User: Which surface of 3-dehydroquinate dehydratase from Methanosarcina barkeri does this 63-residue minibinder cover?

Target: MIHIGQLDLEKKAAVVAVILEKSLEISRKAAKMGADLLEIRLDLLGIRDLETAAETIRKVKSETGLPVILTNRSITEGGKWEGKEADRIELLTNLISLKDGPDAVDIELSAGREARDQVIKAAKAHGKTVIVSSHDFSRTPAFQEMKTILEEAFLAGADIAKLAVMPQSRRDVLNLLRVALDAREAGNAVCTIAMGRLGKHTRVIAPFYGSVLTYAAVNSEVSAAPGQFQVDEVKKILELLE

Starting binder: MSRLTKQQQEYIYEDYGDEFEEAFEKFLEKVKKEEGLDDLSDEEYDEYFDEFLEKYYDAVIAV

Structure prediction before any mutation:
């Protein structure tokens, strides 16, 4: 049984609201819009110290009642962490170990093996969910290469293997959806995202092909950004599609 | 000053360029209305441009 906090992911994909600014205000809005989970992006919030991060997560959880995914995205995978890699990993490790801390942690497959294993070991020791993620912001790897990436994530210790790619064709999108379906039929939990305008519909379609998470926006200032839906839009569309 | 790397900025310009420009124009109209401004200095424009580019990038990579 795959879960994040108390949320069971086996029967219905969860809508994750990405929190990248004004953490408490936006988290409240996300909950009101129907988000199932919150992702706290430390790198986008500019939070670098344990005390501030822990307090932020505690407040967000207590005020919304929603489980939290902790992410401190590395620059190599599209994030904004500007500090030393060792400090990035130590922050993740210490936060995921806290009782009132996050319910899941996202760690990149591309992180050094020792660093990745440190975070994964800490998460598992505290009964927390591990997302192992990979991002290709430029293109979509070949079908078999995508399957290998997901297999490597599970070998590294993922509970959920996350793959986000930039499609250059509709066939790239179909290949990603097929990868998700194959993983689901094999009993593996994945999150697959086709980015950009070509992939926008996968935010609501991928759950029907096995994706256990889908990420949505809360920020109205960037509602015109291609390839994304607002939380309430995703919830409404998923309800209509049943 | 923008905190985005050259490659991050190029990602926006190459894959989202027309949509970014349209969104930035709407953002500027809102800022001018809210601040009661008719014109922006070159320096003010650059500061708003950098701020918006960073937020836009954050939104499109929030995956």
């Amino acid at each position: 049984m795959i879960h994040i906090g108390q949320l069971d992911l086996e029967k219905k994909a969860a809508v994750v609201a990405v929190i990248l600014e004004k953490s408490l205000e936006i988290s409240r809005k996300a909950a009101k819009m129907g988000a199932d989970l919150l992702e706290i992006r430390l790198d986008l919030l500019g939070i670098r110290d344990l005390e501030t991060a822990a307090e932020t997560i505690r407040k967000v959880k207590s005020e919304t009642g929603l489980p939290v995914i902790l992410t401190n995205r590395s620059i190599t995978e599209g994030g904004k962490w500007e500090g030393k890699e060792a400090d990035r990993i130590e922050l993740l490790t210490n936060l995921i170990s806290l009782k009132d801390g996050p319910d899941a942690v996202d760690i990149e497959l591309s992180a050094g093996r020792e660093a990745r294993d440190q975070v994964i070991k800490a998460a598992k020791a505290h009964g927390k969910t591990v997302i192992v993620s990979s991002h290709d912001f430029s293109r979509t790897p070949a079908f078999q290469e995508m399957k290998t990436i997901l297999e490597e994530a599970f070998l590294a210790g993922a509970d959920i293997a996350k793959l986000a790619v930039m499609p250059q064709s509709r066939r790239d999108v179909l290949n990603l959806l097929r990868v998700a379906l194959d993983a689901r039929e094999a009993g593996n939990a994945v999150c697959t995202i086709a980015m950009g305008r070509l992939g926008k519909h996968t935010r609501v379609i991928a759950p029907f092909y096995g994706s256990v998470l889908t990420y949505a926006a809360v920020n109205s200032e960037v509602s015109a950004a291609p390839g994304q839906f607002q939380v309430d839009e995703v919830k409404k569309i998923l309800e209509l599609l049943e | 000053m923008s905190r985005l790397t050259k490659q991050q900025q190029e990602y926006i310009y190459e894959d989202y360029g027309d949509e970014f420009e349209e969104a930035f124009e709407k953002f500027l109209e809102k800022v001018k209305k809210e601040e009661g401004l008719d014109d922006l200095s070159d320096e003010e424009y650059d500061e708003y441009f950098d701020e918006f580019l960073e937020k836009y990038y954050d939104a499109v990579i929030a995956v």

Expert: It covers a pocket lined by strands, along with the surrounding loops. Every structure and binding outcome here is computed by a predictive model rather than measured.

User: With E to K at position 47, Y to F at 56 and A to L at 62, does the binder hold on as well as before?

Expert: Yes, about as well in the prediction, so the start remains the reference, our best design so far. Binder L62 reaches beyond target V18 to L20, A217 and Q228, adding backbone hydrogen bonds. Binder F56 settles against target P226, which tyrosine only grazes, and position 47 makes no lasting contact either way. The added contacts leave the tie unexplained.

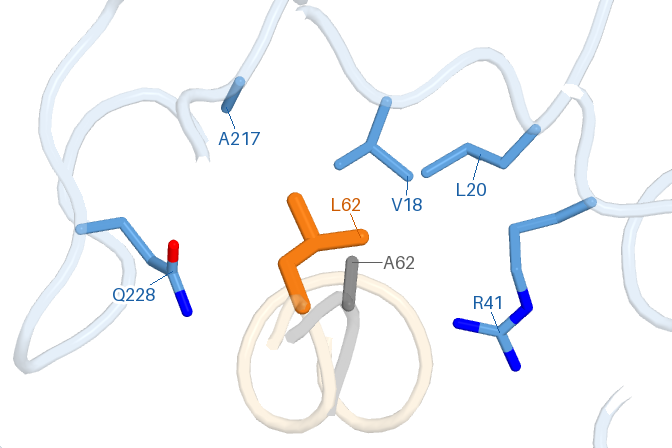
A to L at position 62 near target V18, L20, A217 and Q228, with the old side chain gray, the new orange and target residues blue. Here and below, any dashes link polar atoms that lie close in one sampled model; a bond that most other predictions lack is treated as absent in the text.

User: Would A to F at position 59 with A to L at 62 bind weaker or stronger?

Expert: Stronger, the model predicts, and both mutations enter the reference. Binder position 59 trades a backbone hydrogen bond to target Q228 for packing against A217. Binder L62 keeps target V18, adds A216, A217 and Q228, and bonds through its backbone to R203. Together, the larger hydrophobic side chains probably fill the pocket better.

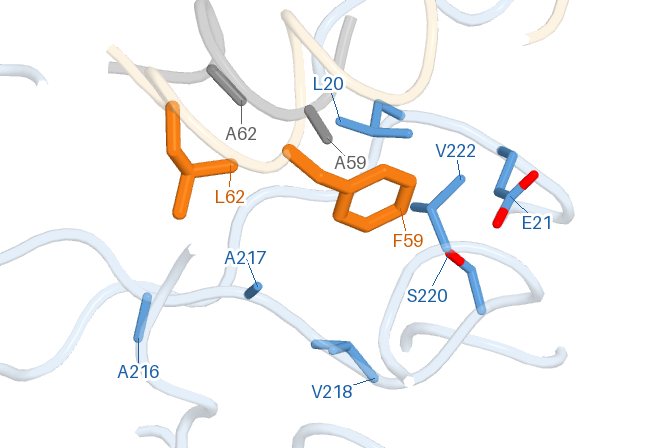
A to F at position 59 and A to L at 62, near target L20, A216 and A217.

User: Would A to F at position 23, F to K at 27 and I to Y at 61 give me a better binder?

Expert: Yes, a better predicted binder, and all three carry forward. Binder positions 23 and 27 previously lack steady contacts; now F23 rests on target A225, and K27 brushes target V222 and S223. Binder position 61 moves from target F137, M195 and R203 to M166 and G196. Wider loop coverage may help, but this trial isolates no mutation.

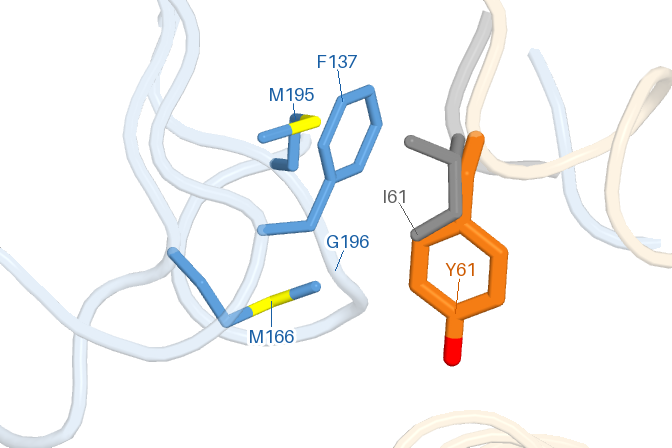
I to Y at position 61, near target F137, M166, M195 and G196.

User: Do D to E at position 15 and Y to F at 56 make it a weaker binder?

Expert: Yes, weaker as modelled, so the reference stays. Binder E15 keeps its backbone bond to target R197 but loses aspartate's packing and side-chain hydrogen bond there. Binder Y56 touches target A225 and bonds to the P226 backbone, whereas phenylalanine, lacking the hydroxyl, simply leans on P226. Either lost bond could matter.

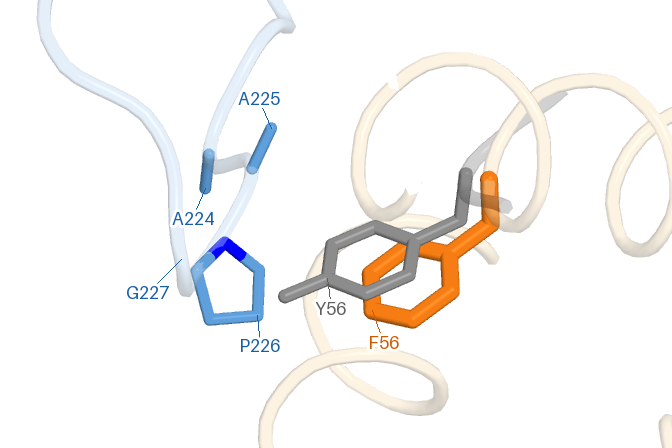
Y to F at position 56, near target A225, P226 and G227.

User: What happens with Y to V at position 61 and V to A at 63?

Expert: Predicted binding improves, making this the reference. Binder position 61 leaves target M166 and G196 for F137 and M195, regaining a backbone bond to R203. Binder A63 retains only target M195 from valine's broad packing, but its backbone now bonds to R73 and H135 as well as K162. Smaller side chains may let the tail seat its polar backbone better.

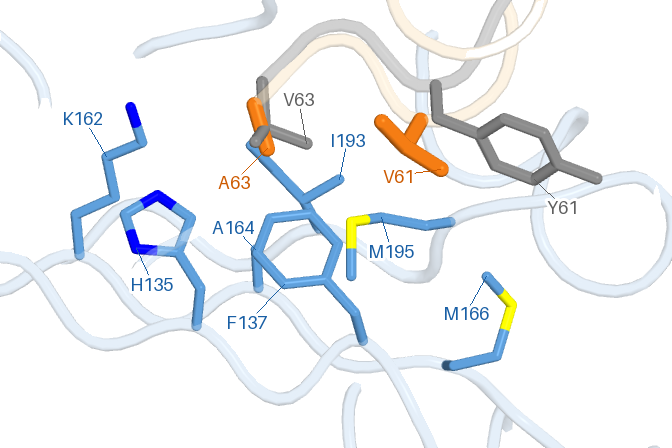
Y to V at position 61 and V to A at 63, near target H135, F137, K162 and M195.

User: How do D to E at position 15 and Y to F at 56 fare on this reference?

Expert: They fare worse in the prediction and are dropped. Binder position 15 keeps its backbone bond to target R197, while position 56 keeps target P226 but loses G227. The whole binder also shifts, so the cause is hard to locate.

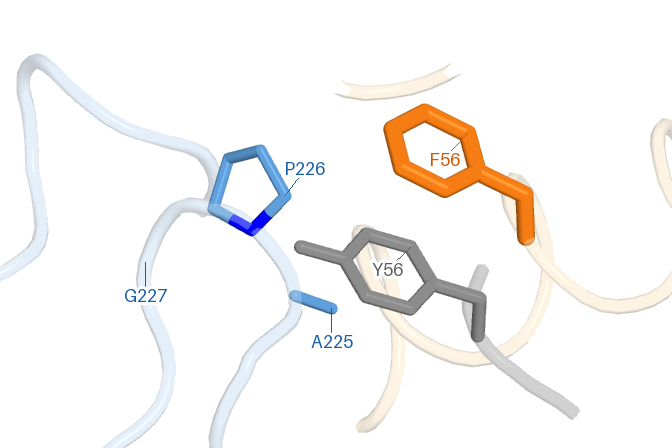
Y to F at position 56, beside target A225, P226 and G227.

User: With D to E at position 15 and F to A at 23, does it still hold on as well?

Expert: No, it is predicted to hold less well, and the reference stands. Binder E15 preserves the backbone bond to target R197, but A23 reaches only target A224, where phenylalanine also covers P226. Losing the ring against proline plausibly costs something, though both mutations may contribute.

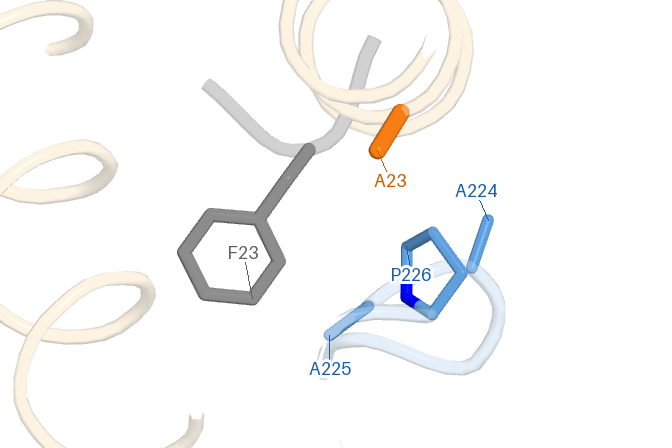
F to A at position 23, near target A224, A225 and P226.

User: Would Y to N at position 16 with L to A at 62 bind weaker or stronger?

Expert: Far weaker, by prediction, so neither is kept. The model cannot place this variant reliably. In the reference, binder Y16 lies against target R197 and bonds to its backbone, while binder L62 nestles among target V18, A216, A217 and Q228. Shrinking both probably removes important packing.

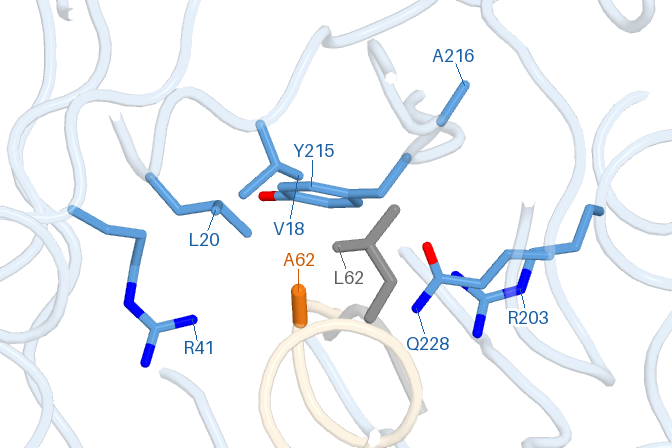
L to A at position 62, near target V18, R203, A216 and Q228.

User: Would K to Y at position 27, D to V at 58 and L to Q at 62 give me a better binder?

Expert: No, a far worse one is expected, and the reference stays. No dependable placement emerges, so only the old contacts offer clues. Tyrosine cannot reproduce binder K27's salt bridge to target E221, valine removes a charge beside target L44, and glutamine brings a polar group to leucine's largely hydrophobic site.

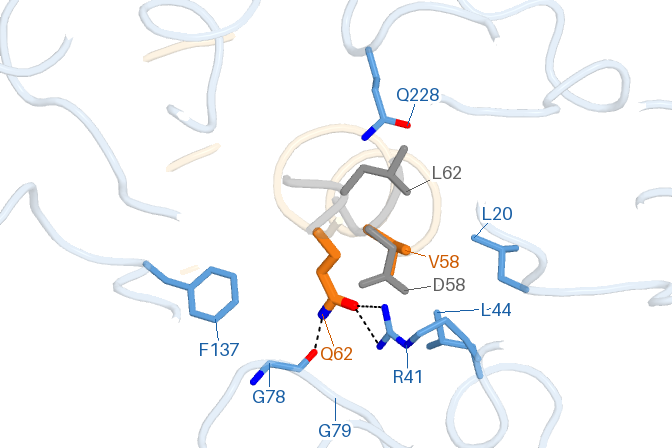
D to V at position 58 and L to Q at 62, near target L20, R41, L44 and Q228.

User: Do K to Y at position 27 and D to H at 58 weaken binding?

Expert: Yes, predicted binding is much weaker, so both are discarded. Binder Y27 still touches target E221 but loses the salt bridge, and binder H58 contacts target L44 as aspartate does. With that packing preserved, the lost charges are a plausible cause.

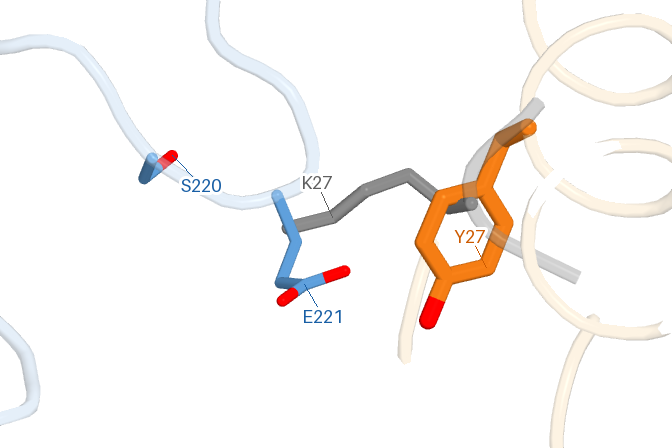
K to Y at position 27, near target S220 and E221.

User: What happens with Y to K at position 13, D to E at 15 and D to T at 58?

Expert: Computed binding falls sharply, and the reference is unchanged. Beforehand, binder Y13 has no stable target contact, D15 bonds to target R197, and D58 sits against target L44. The variant's placement is too uncertain for contacts to explain this trial.

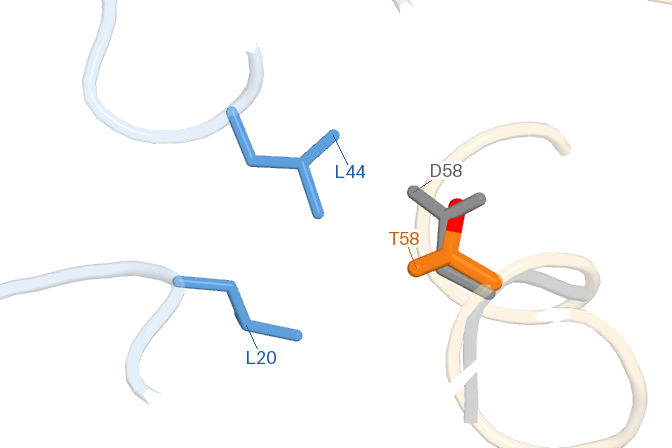
D to T at position 58, near target L20 and L44.

User: How does D to E at position 15 with F to L at 59 fare?

Expert: Far worse in the model, so neither carries forward. Binder E15 keeps the backbone bond to target R197. Binder F59 fits against target L20, A217 and P226 with a backbone bond to Q228, whereas leucine meets V222 and A225 instead. The aromatic ring may fill that recess better.

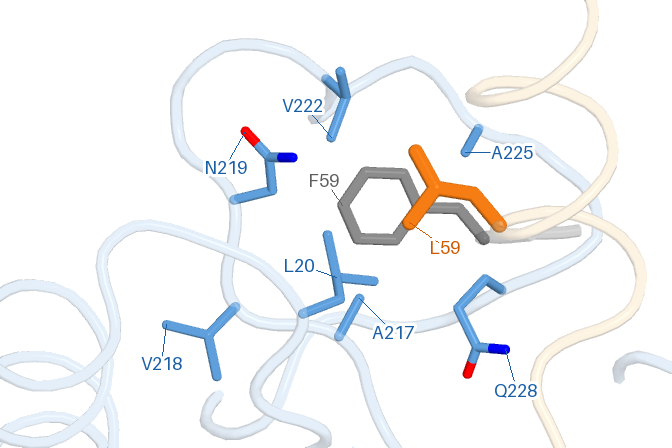
F to L at position 59, near target L20, A217, V222 and A225.

User: With R to F at position 3 and F to A at 23, does it hold on as well?

Expert: No, its predicted hold is far weaker, with no trustworthy bound arrangement, and the reference remains. Binder R3 normally lies along target K80 and bonds to the G78 backbone, a bond phenylalanine's side chain cannot make. Binder F23 covers target A224 and P226, so the pair may loosen two separate loop contacts.

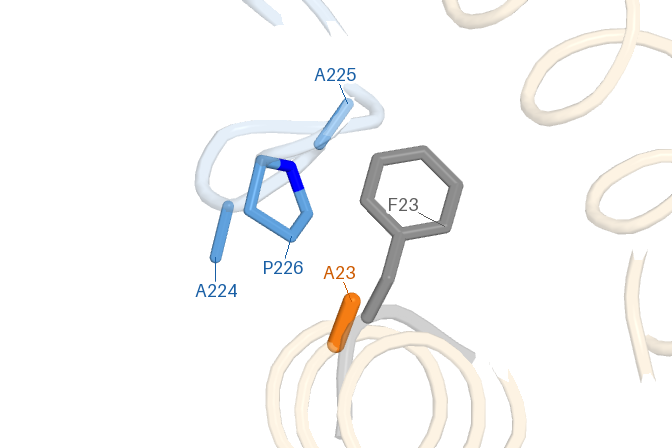
F to A at position 23, beside target A224, A225 and P226.

User: Would E to Q at position 19 with D to I at 58 bind weaker or stronger?

Expert: Much weaker, the model suggests, and neither is adopted. Binder E19's salt bridge to target R197 gives way to glancing contact with R197 and P226. Binder I58 still meets target L44. Removing two acids may spoil the charge match with the target.

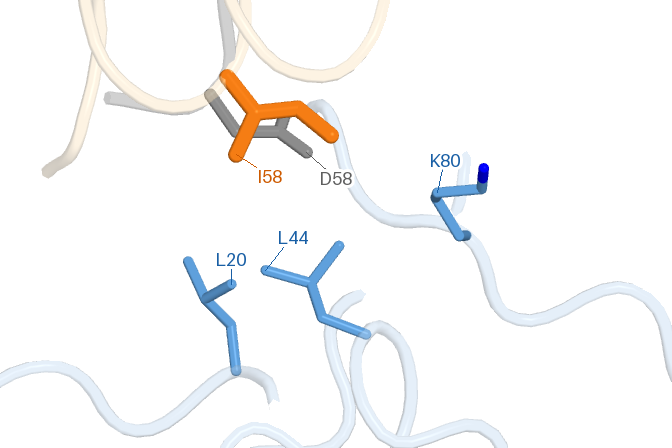
D to I at position 58, near target L20, L44 and K80.

User: Which design comes out best?

Expert: The fifth trial's design, carrying F23, K27, F59, V61, L62 and A63. It is predicted to bind far better than the start, with moderate confidence in its interface.

Final binder: MSRLTKQQQEYIYEDYGDEFEEFFEKKLEKVKKEEGLDDLSDEEYDEYFDEFLEKYYDFVVLA

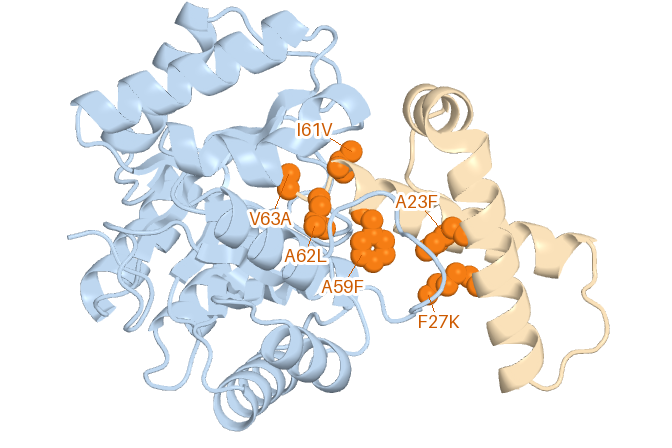
The final complex, with the target pale blue, the binder pale orange and side chains that differ from the start as orange spheres.

User: What does this target want from a binder?

Expert: The predictions favor a closely fitted hydrophobic tail on the binder: an aromatic at 59 against target L20, A217 and P226, and leucine at 62 against target V18 and A216. Compact residues suit 61 and 63, where the backbone bonds to target R203, R73, H135 and K162.

Around the pocket, they favor binder aromatics at 16 and 23 against target R197 and P226 respectively, arginine at 3 by target G78, an acid at 19 for target R197, and lysine at 27 for target E221.

They disfavor shrinking binder positions 23, 59 or 62, making 62 polar, or replacing D58, and every variant with glutamate at 15 fares worse. These mutations all come in combinations, so each single-position preference remains an inference.